# Mutating a minibinder against RecX

The target is the regulatory protein RecX from Pseudomonadota, possibly a single domain of it: MKKKISTKDIRLKIMNALSRREHSEKEIYLKFINLVDSKNNLLEEIVKLKEEGLISNQRYAEAYIRSRFHSGFGPVRIKYELGKKGVIETTIIKAFQETDLDWDDKLKSEFKKKYESNEVKNLNINKISKFFLYRGFDLEKISKLIKSN

The starting design is a 71-residue minibinder: MVEEIEEMAENLDEMLKEKADPEDIEYFLYLMRRKIKELADKFPEKPEEVKSFRRKLDELNERYQEMVKEQ

This is the structural model for those sequences.
Amino acid sequence: MKKKISTKDIRLKIMNALSRREHSEKEIYLKFINLVDSKNNLLEEIVKLKEEGLISNQRYAEAYIRSRFHSGFGPVRIKYELGKKGVIETTIIKAFQETDLDWDDKLKSEFKKKYESNEVKNLNINKISKFFLYRGFDLEKISKLIKSN
Amino acid sequence: MVEEIEEMAENLDEMLKEKADPEDIEYFLYLMRRKIKELADKFPEKPEEVKSFRRKLDELNERYQEMVKEQ
Repeated sequence: MKKKISTKDIRLKIMNALSRREHSEKEIYLKFINLVDSKNNLLEEIVKLKEEGLISNQRYAEAYIRSRFHSGFGPVRIKYELGKKGVIETTIIKAFQETDLDWDDKLKSEFKKKYESNEVKNLNINKISKFFLYRGFDLEKISKLIKSN
Repeated sequence: MVEEIEEMAENLDEMLKEKADPEDIEYFLYLMRRKIKELADKFPEKPEEVKSFRRKLDELNERYQEMVKEQ
């Protein structure tokens, strides 16, 4: 049997996780809730770490946005994923504002990387649209890009 | 619009058969739900098509829940 994490040890275990990367509050809760001997002590420590600025849904969201942007994902999917991670909509909006990324330019660059200019004439428009919808880009912007090529 | 939802359903069916990444399946279920709502809002005079798509979405979601439960 595995020994449960005691009140004395919970802060250190959380700090070890945070040293590797940012975490949302929900991620920390889910990571430790089945490992601790007291739910209340876990919740109290999360509150303390938030007050100290060591847990921040804002910084988590900003890091997440930059990472998914680099991987070629668009804002529709990223917003959905952040909601699932427990980040509320006002924080998501602020995080997109703070990262100040050019999503129109990202869509264009991902499109150019995937398709040569003459390839578009030979491809099914629905297939192109599905690929970028999967990546989380807006349908209206995808359609506009396809029509301009 | 109806063709888009049908294609989404076919894509989800394939993803479930191949046991694609659960996060991808969840996202496509979310997209299909949004598109069905858009159809319902734009064409309130076509309730039977919307009902049919909602039934299909429920079936796809049930298959997804069974897939996750087995893992």

The binder meets the target mainly through its second helix. Its Tyr27, Phe28 and Tyr30 rest against a surface formed by target Arg77, Tyr80 and Tyr134, while its Asp24 and Glu26 form salt bridges with target Arg77 and Lys84.

All structures and binding effects here are computed rather than measured, and may be mistaken. Each round mutates the parent, the best design so far, and is compared with it.

## Round 1: E26F/K35M

Problem: Is E26F/K35M expected to keep, gain or lose binding?

Solution: Likely to keep it. On helix 2, binder residue 26 trades its salt bridge with target Lys84 for packing against Tyr80. Met35 grazes target Leu139, where lysine had no steady contact. The gains may offset the loss, and the parent stays.

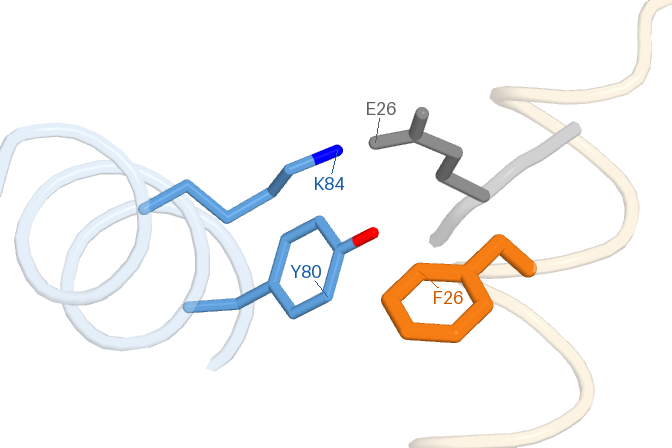
E26F beside target Tyr80 and Lys84; in close-ups, the old side chain is gray, the new one orange and target residues blue. Throughout, dashed lines are the polar contacts of just the one model drawn; the text follows the consensus of the predictions, so the two can differ.

## Round 2: Y30I

Problem: What is the predicted verdict on Y30I: tighter, looser or the same?

Solution: Looser. Binder Tyr30 lies against target Tyr80, but with isoleucine there is no reliable pose to inspect. A short, branched side chain may be a poor substitute for a flat ring. Tyr30 stays.

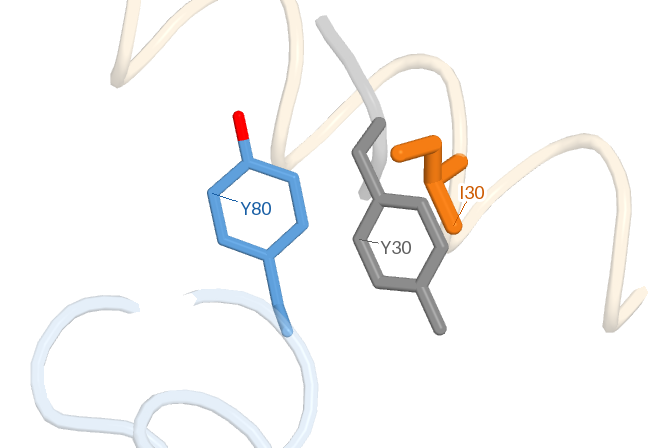
Y30I beside target Tyr80.

## Round 3: Y27F/E38K

Problem: Does Y27F/E38K bind more tightly or more loosely than the parent?

Solution: More tightly, as modelled. Binder residue 27 loses its hydrogen bond to the backbone of target Leu133, but keeps Arg77, Tyr80 and Tyr134 and adds Val76 and Gly136. Without the hydroxyl, the ring may settle in more fully.

Neither glutamate nor lysine at binder position 38 makes a steady contact here, while binder Asn11 now meets target Lys130. The credit cannot be divided, and both mutations carry forward.

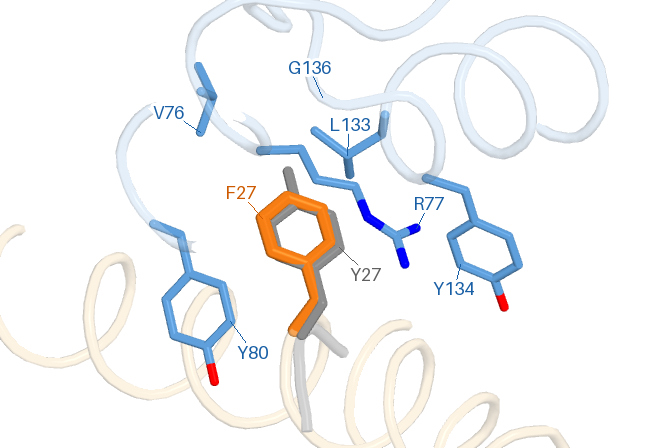
Y27F among target Val76, Arg77, Tyr80, Leu133, Tyr134 and Gly136.

## Round 4: M8K/F27M

Problem: Before ordering M8K/F27M, should we expect it to hurt binding?

Solution: Yes, predicted binding suffers, and the variant's placement is uncertain. In the parent, Met8 on helix 1 brushes target Leu133 and Phe27 fills the center of the site. A charge near a hydrophobic surface or the loss of that ring could be responsible. Neither mutation is kept.

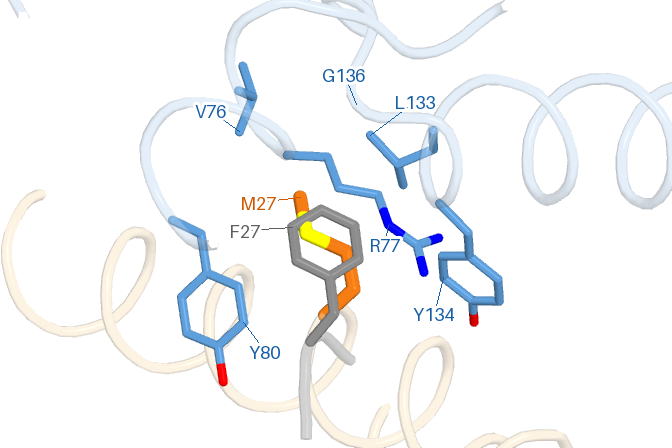
F27M with target Val76, Arg77, Tyr80, Leu133, Tyr134 and Gly136.

## Round 5: E4L/Y30F

Problem: Assume E4L/Y30F is introduced. Is binding predicted to drop?

Solution: No, it is predicted to rise. On helix 1, Glu4 only skims target Leu139, and Leu4 lightly touches both Leu133 and Leu139, plausibly better company for a nonpolar residue. Binder Phe30 retains the packing on target Tyr80, while binder Asn11 loosens its contact with Lys130. Neither mutation is tested alone, and the pair joins the parent.

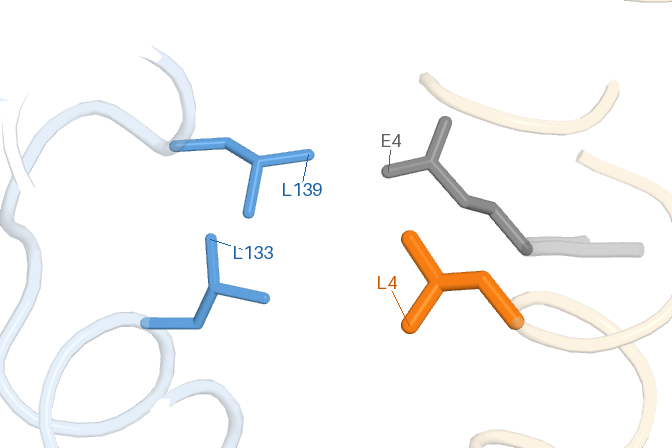
E4L near target Leu133 and Leu139.

## Round 6: N11D

Problem: Is predicted binding impaired by N11D?

Solution: Not at all; it is enhanced. Asn11 on helix 1 hardly reaches target Lys130, whereas Asp11 packs against it and forms a salt bridge. Binder Leu4 also gains contact with that lysine. Aspartate adds a complementary charge at almost the same size, which probably explains the gain. It is kept.

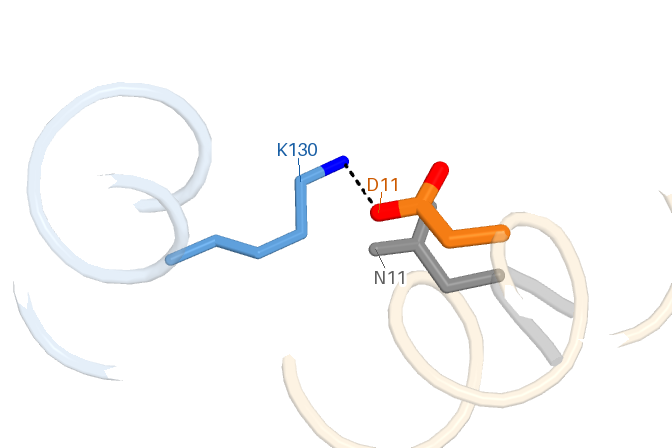
N11D beside target Lys130.

## Round 7: L4H/F30M

Problem: Should L4H/F30M keep, gain or lose binding?

Solution: It is likely to lose a great deal. Binder Leu4 leans on target Lys130, but the more polar His4 finds no steady partner. Binder Met30 still meets target Tyr80, though without a ring, and binder Glu23 comes near the like-charged target Glu81. Either mutation could contribute, and both are dropped.

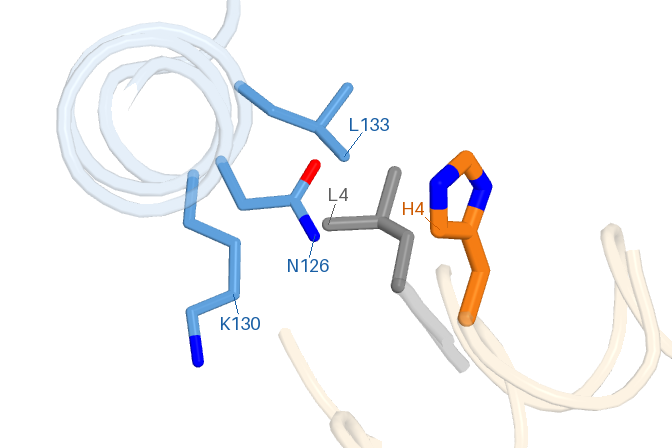
L4H with target Asn126, Lys130 and Leu133.

## Round 8: F30L

Problem: Tighter, looser or the same: what is the computed verdict on F30L?

Solution: Looser. Binder Leu30 still touches target Tyr80, and binder Glu26 even gains a hydrogen bond to it. Together with the isoleucine result, this suggests that Tyr80 prefers an aromatic partner to a merely hydrophobic one. Phe30 remains.

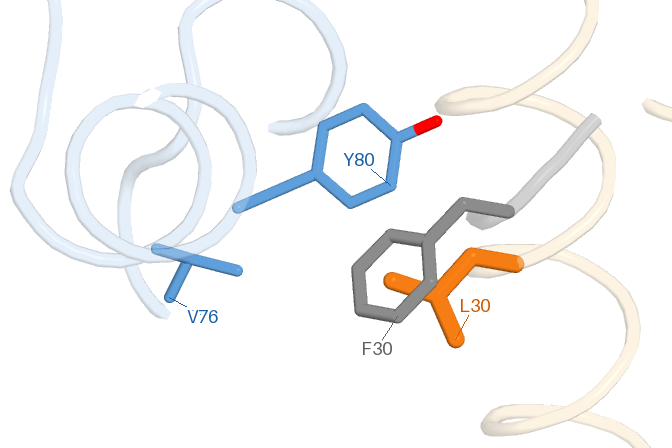
F30L with target Val76 and Tyr80.

## Round 9: E26L

Problem: Compared with the parent, does E26L bind more tightly or more loosely?

Solution: More loosely, the prediction says. Binder Glu26 only grazes target Tyr80 and Lys84 in this model, and Leu26 packs against Tyr80. Farther away, binder Asp11 loses its packing on target Lys130. The local contacts do not explain the decline, and Glu26 stays.

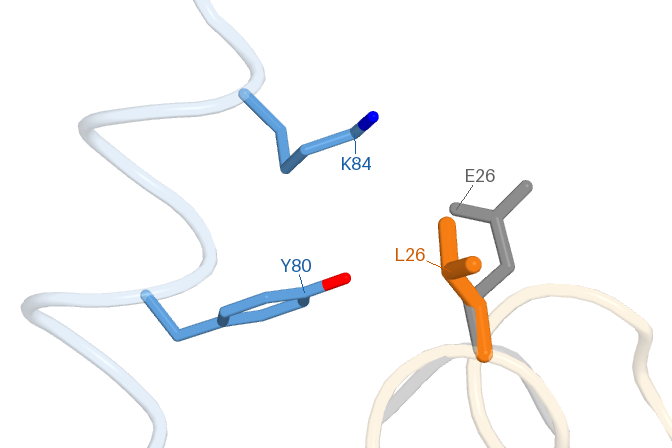
E26L near target Tyr80 and Lys84.

## Round 10: L31Y

Problem: Before L31Y goes on an order sheet, is it expected to hurt binding?

Solution: Yes, predicted binding suffers badly. Leu31 on helix 2 rests on target Tyr134, whereas Tyr31 contacts Val76 and Leu133 instead. Binder Leu4 also comes away from target Lys130. The larger side chain may not fit the space leucine occupies, so shifting the binder. Leu31 is retained.

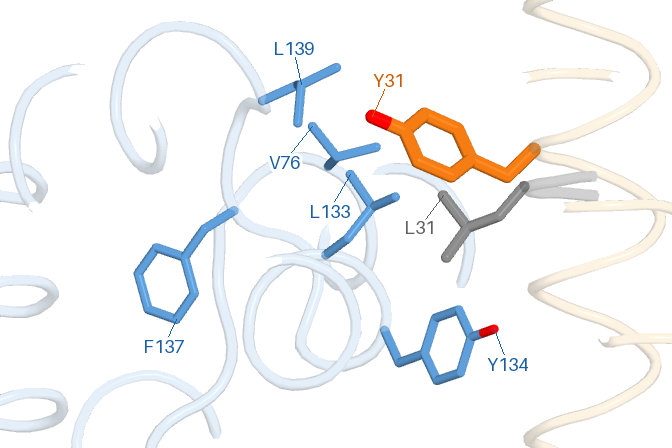
L31Y among target Val76, Leu133, Tyr134, Phe137 and Leu139.

## Round 11: F27Y/L31F

Problem: Suppose we make F27Y/L31F. Is binding predicted to drop?

Solution: Yes, sharply. Returning to tyrosine costs binder residue 27 its contacts with target Val76 and Gly136. Binder Phe31 keeps target Tyr134 and adds Leu133, and binder Met8 gains Tyr134, but extra contacts need not mean a better fit. The hydroxyl at 27, the bulk at 31 or both may be at fault. The parent is unchanged.

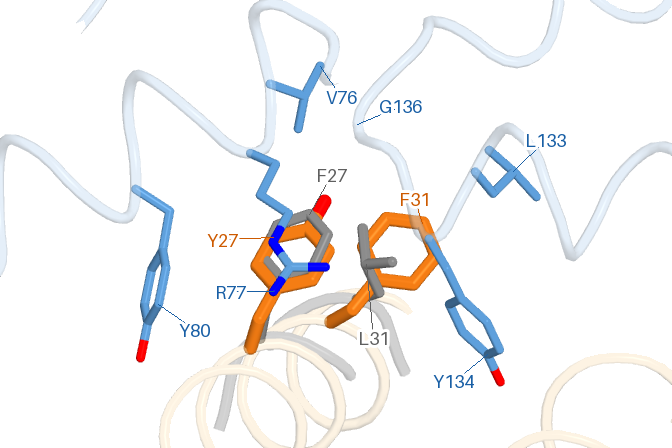
F27Y/L31F with target Val76, Arg77, Tyr80, Leu133, Tyr134 and Gly136.

## Round 12: K35L

Problem: Does K35L impair binding in the model?

Solution: No, predicted binding is enhanced. Lys35 on helix 2 brushes target Leu139, and Leu35 lightly touches both Leu133 and Leu139. More changes on helix 1, where Leu4 gains target Asn126 and Leu139, and Met8 gains Lys130. Removing a charge beside this hydrophobic patch may let both helices settle closer. Leu35 carries forward.

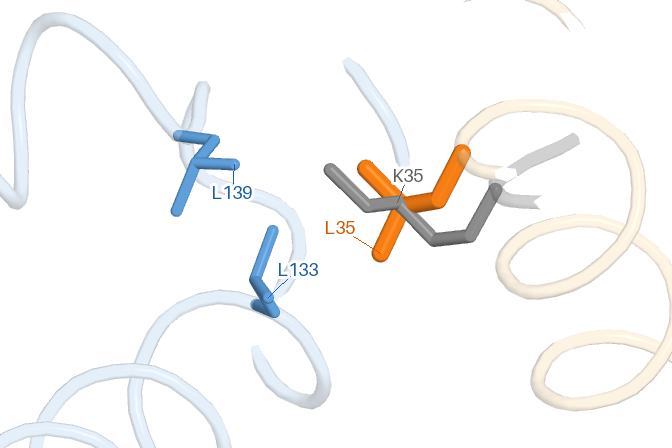
K35L near target Leu133 and Leu139.

## Round 13: E26K

Problem: Is the E26K variant expected to gain binding, lose it or keep it?

Solution: Likely to keep it. Binder Glu26 forms a salt bridge with target Lys84, and Lys26 puts a like charge there instead. Binder Phe27 also loses touch with target Gly136. Tolerance of a charge reversal suggests that this bridge contributes little. With no gain, the parent stands.

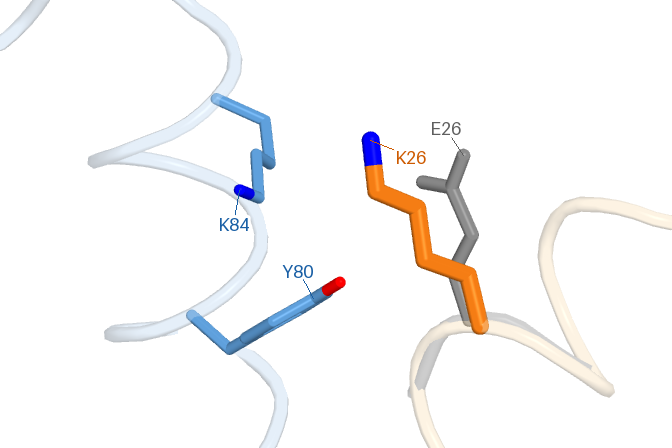
E26K near target Tyr80 and Lys84.

## Round 14: D24Q/L31F

Problem: What verdict is predicted for D24Q/L31F: tighter, looser or the same?

Solution: Much looser. On helix 2, Gln24 loses aspartate's salt bridge with target Arg77 and finds no replacement. Binder Phe31 adds target Val76 to leucine's contacts with Leu133 and Tyr134.

On helix 1, Glu3 gains a hydrogen bond to target Asn126, but Leu4 and Glu7 stop packing there, and Glu7 loses its packing on Lys130. Crowding at 31 would fit again, though the missing bridge may also matter. Both mutations are discarded.

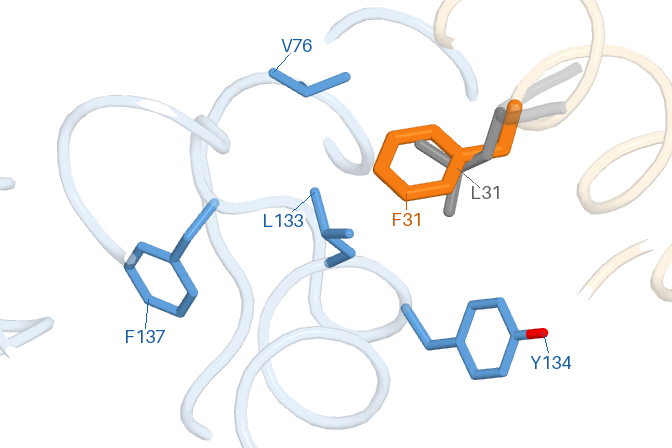
L31F among target Val76, Leu133, Tyr134 and Phe137.

## Round 15: K38Q

Problem: Does K38Q bind more tightly or more loosely than its parent?

Solution: Neither; it is predicted to bind about as well. In this parent, binder Lys38 forms a salt bridge with Asp138 on a target loop, while Gln38 only skims Asp138 and Leu139. The bridge seems dispensable, perhaps because water competes for such peripheral charges. Lys38 stays.

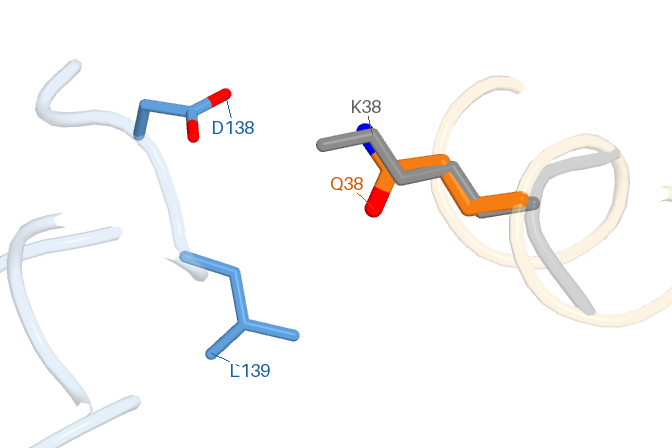
K38Q near target Asp138 and Leu139.

## Round 16: D11K

Problem: Before we order D11K, is it likely to hurt binding?

Solution: Yes, predicted binding suffers. Binder Asp11 pairs with target Lys130 and both packs against and hydrogen-bonds to Tyr134. Lys11 merely rests against Lys130.

Binder Asp24 gains contact with target Tyr134 and Phe28 with Lys130, but Met8 and Leu31 lose Tyr134, and Glu7 loses packing on Lys130. The order of aspartate, then asparagine or lysine, points to a preference for negative charge. Asp11 is retained.

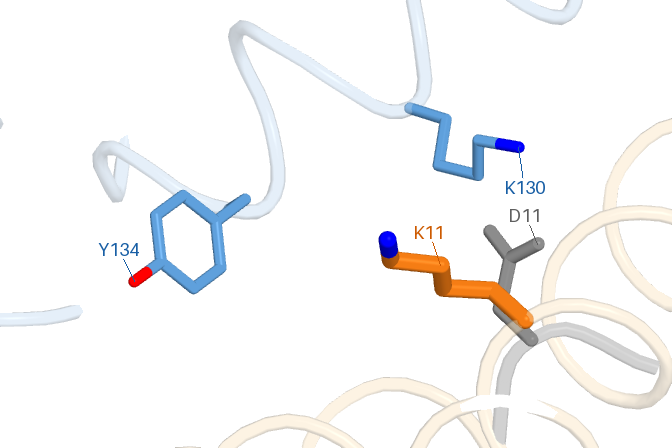
D11K beside target Lys130 and Tyr134.

## Round 17: M8Y/E26R

Problem: Assume M8Y/E26R is introduced. Is binding predicted to fall?

Solution: Yes, steeply. Binder Met8 packs against target Lys130 and Tyr134, while Tyr8 keeps Lys130 but swaps Tyr134 for Leu133. Binder Arg26 replaces the salt bridge to target Lys84 with a like-charge contact.

Binder Phe30 gains target Val76 and Leu35 packs on Leu133, but Leu4 loses Leu133 and Asp11 loses Tyr134. Since lysine is tolerated at 26, bulk at 8 is the likelier cause, though neither mutation is isolated. Neither is kept.

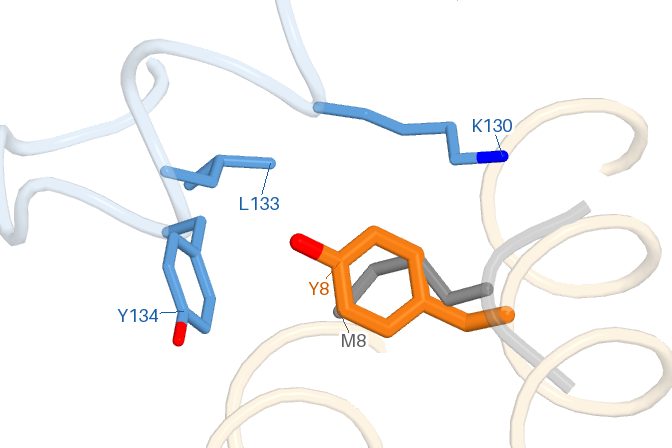
M8Y with target Lys130, Leu133 and Tyr134.

## The resulting design

The best design overall comes from round 12 and carries E4L/N11D/Y27F/Y30F/K35L/E38K: MVELIEEMAEDLDEMLKEKADPEDIEFFLFLMRRLIKKLADKFPEKPEEVKSFRRKLDELNERYQEMVKEQ

It is predicted to bind far better than the starting design, with a confidently modelled interface.

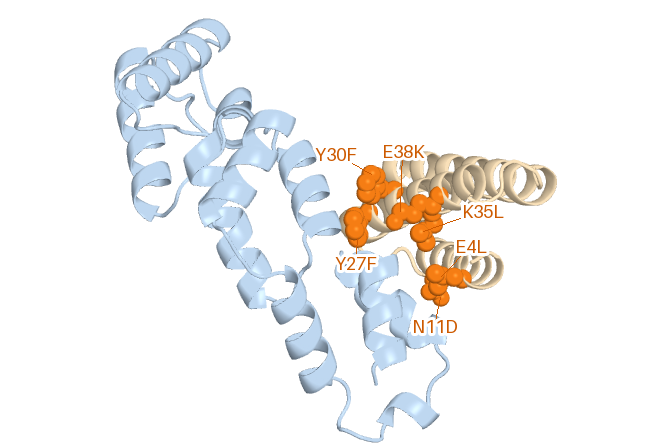
The final complex, with the target in pale blue, the binder in pale orange and side chains that differ from the start as orange spheres.

## What RecX wants from a binder

On binder helix 2, the predictions favor a hydrophobic core of carefully matched sizes. Phe27 sits among target Val76, Arg77, Tyr80, Tyr134 and Gly136, and position 30 appears to need a ring against Tyr80. Phe28 and Leu31 cover target Tyr134, and leucine is preferred to lysine at 35, near Leu133 and Leu139.

On helix 1, they favor Leu4 beside those same target leucines and Met8 against Lys130 and Tyr134, although both positions change only in paired mutations. The clearest charge preference is for Asp11 opposite target Lys130, which binder Glu7 also engages.

The salt bridges from binder positions 26 and 38 look optional. Those from binder Asp24 to target Arg77 and binder Arg34 to target Asp138 are present but never tested alone.

The predictions argue against aromatic bulk at binder position 31, aliphatic side chains at 30, lysine at 11 and leucine at 26. Histidine at 4, lysine or tyrosine at 8, and methionine at 27 also deserve caution, since each appears only in a pair predicted to weaken binding.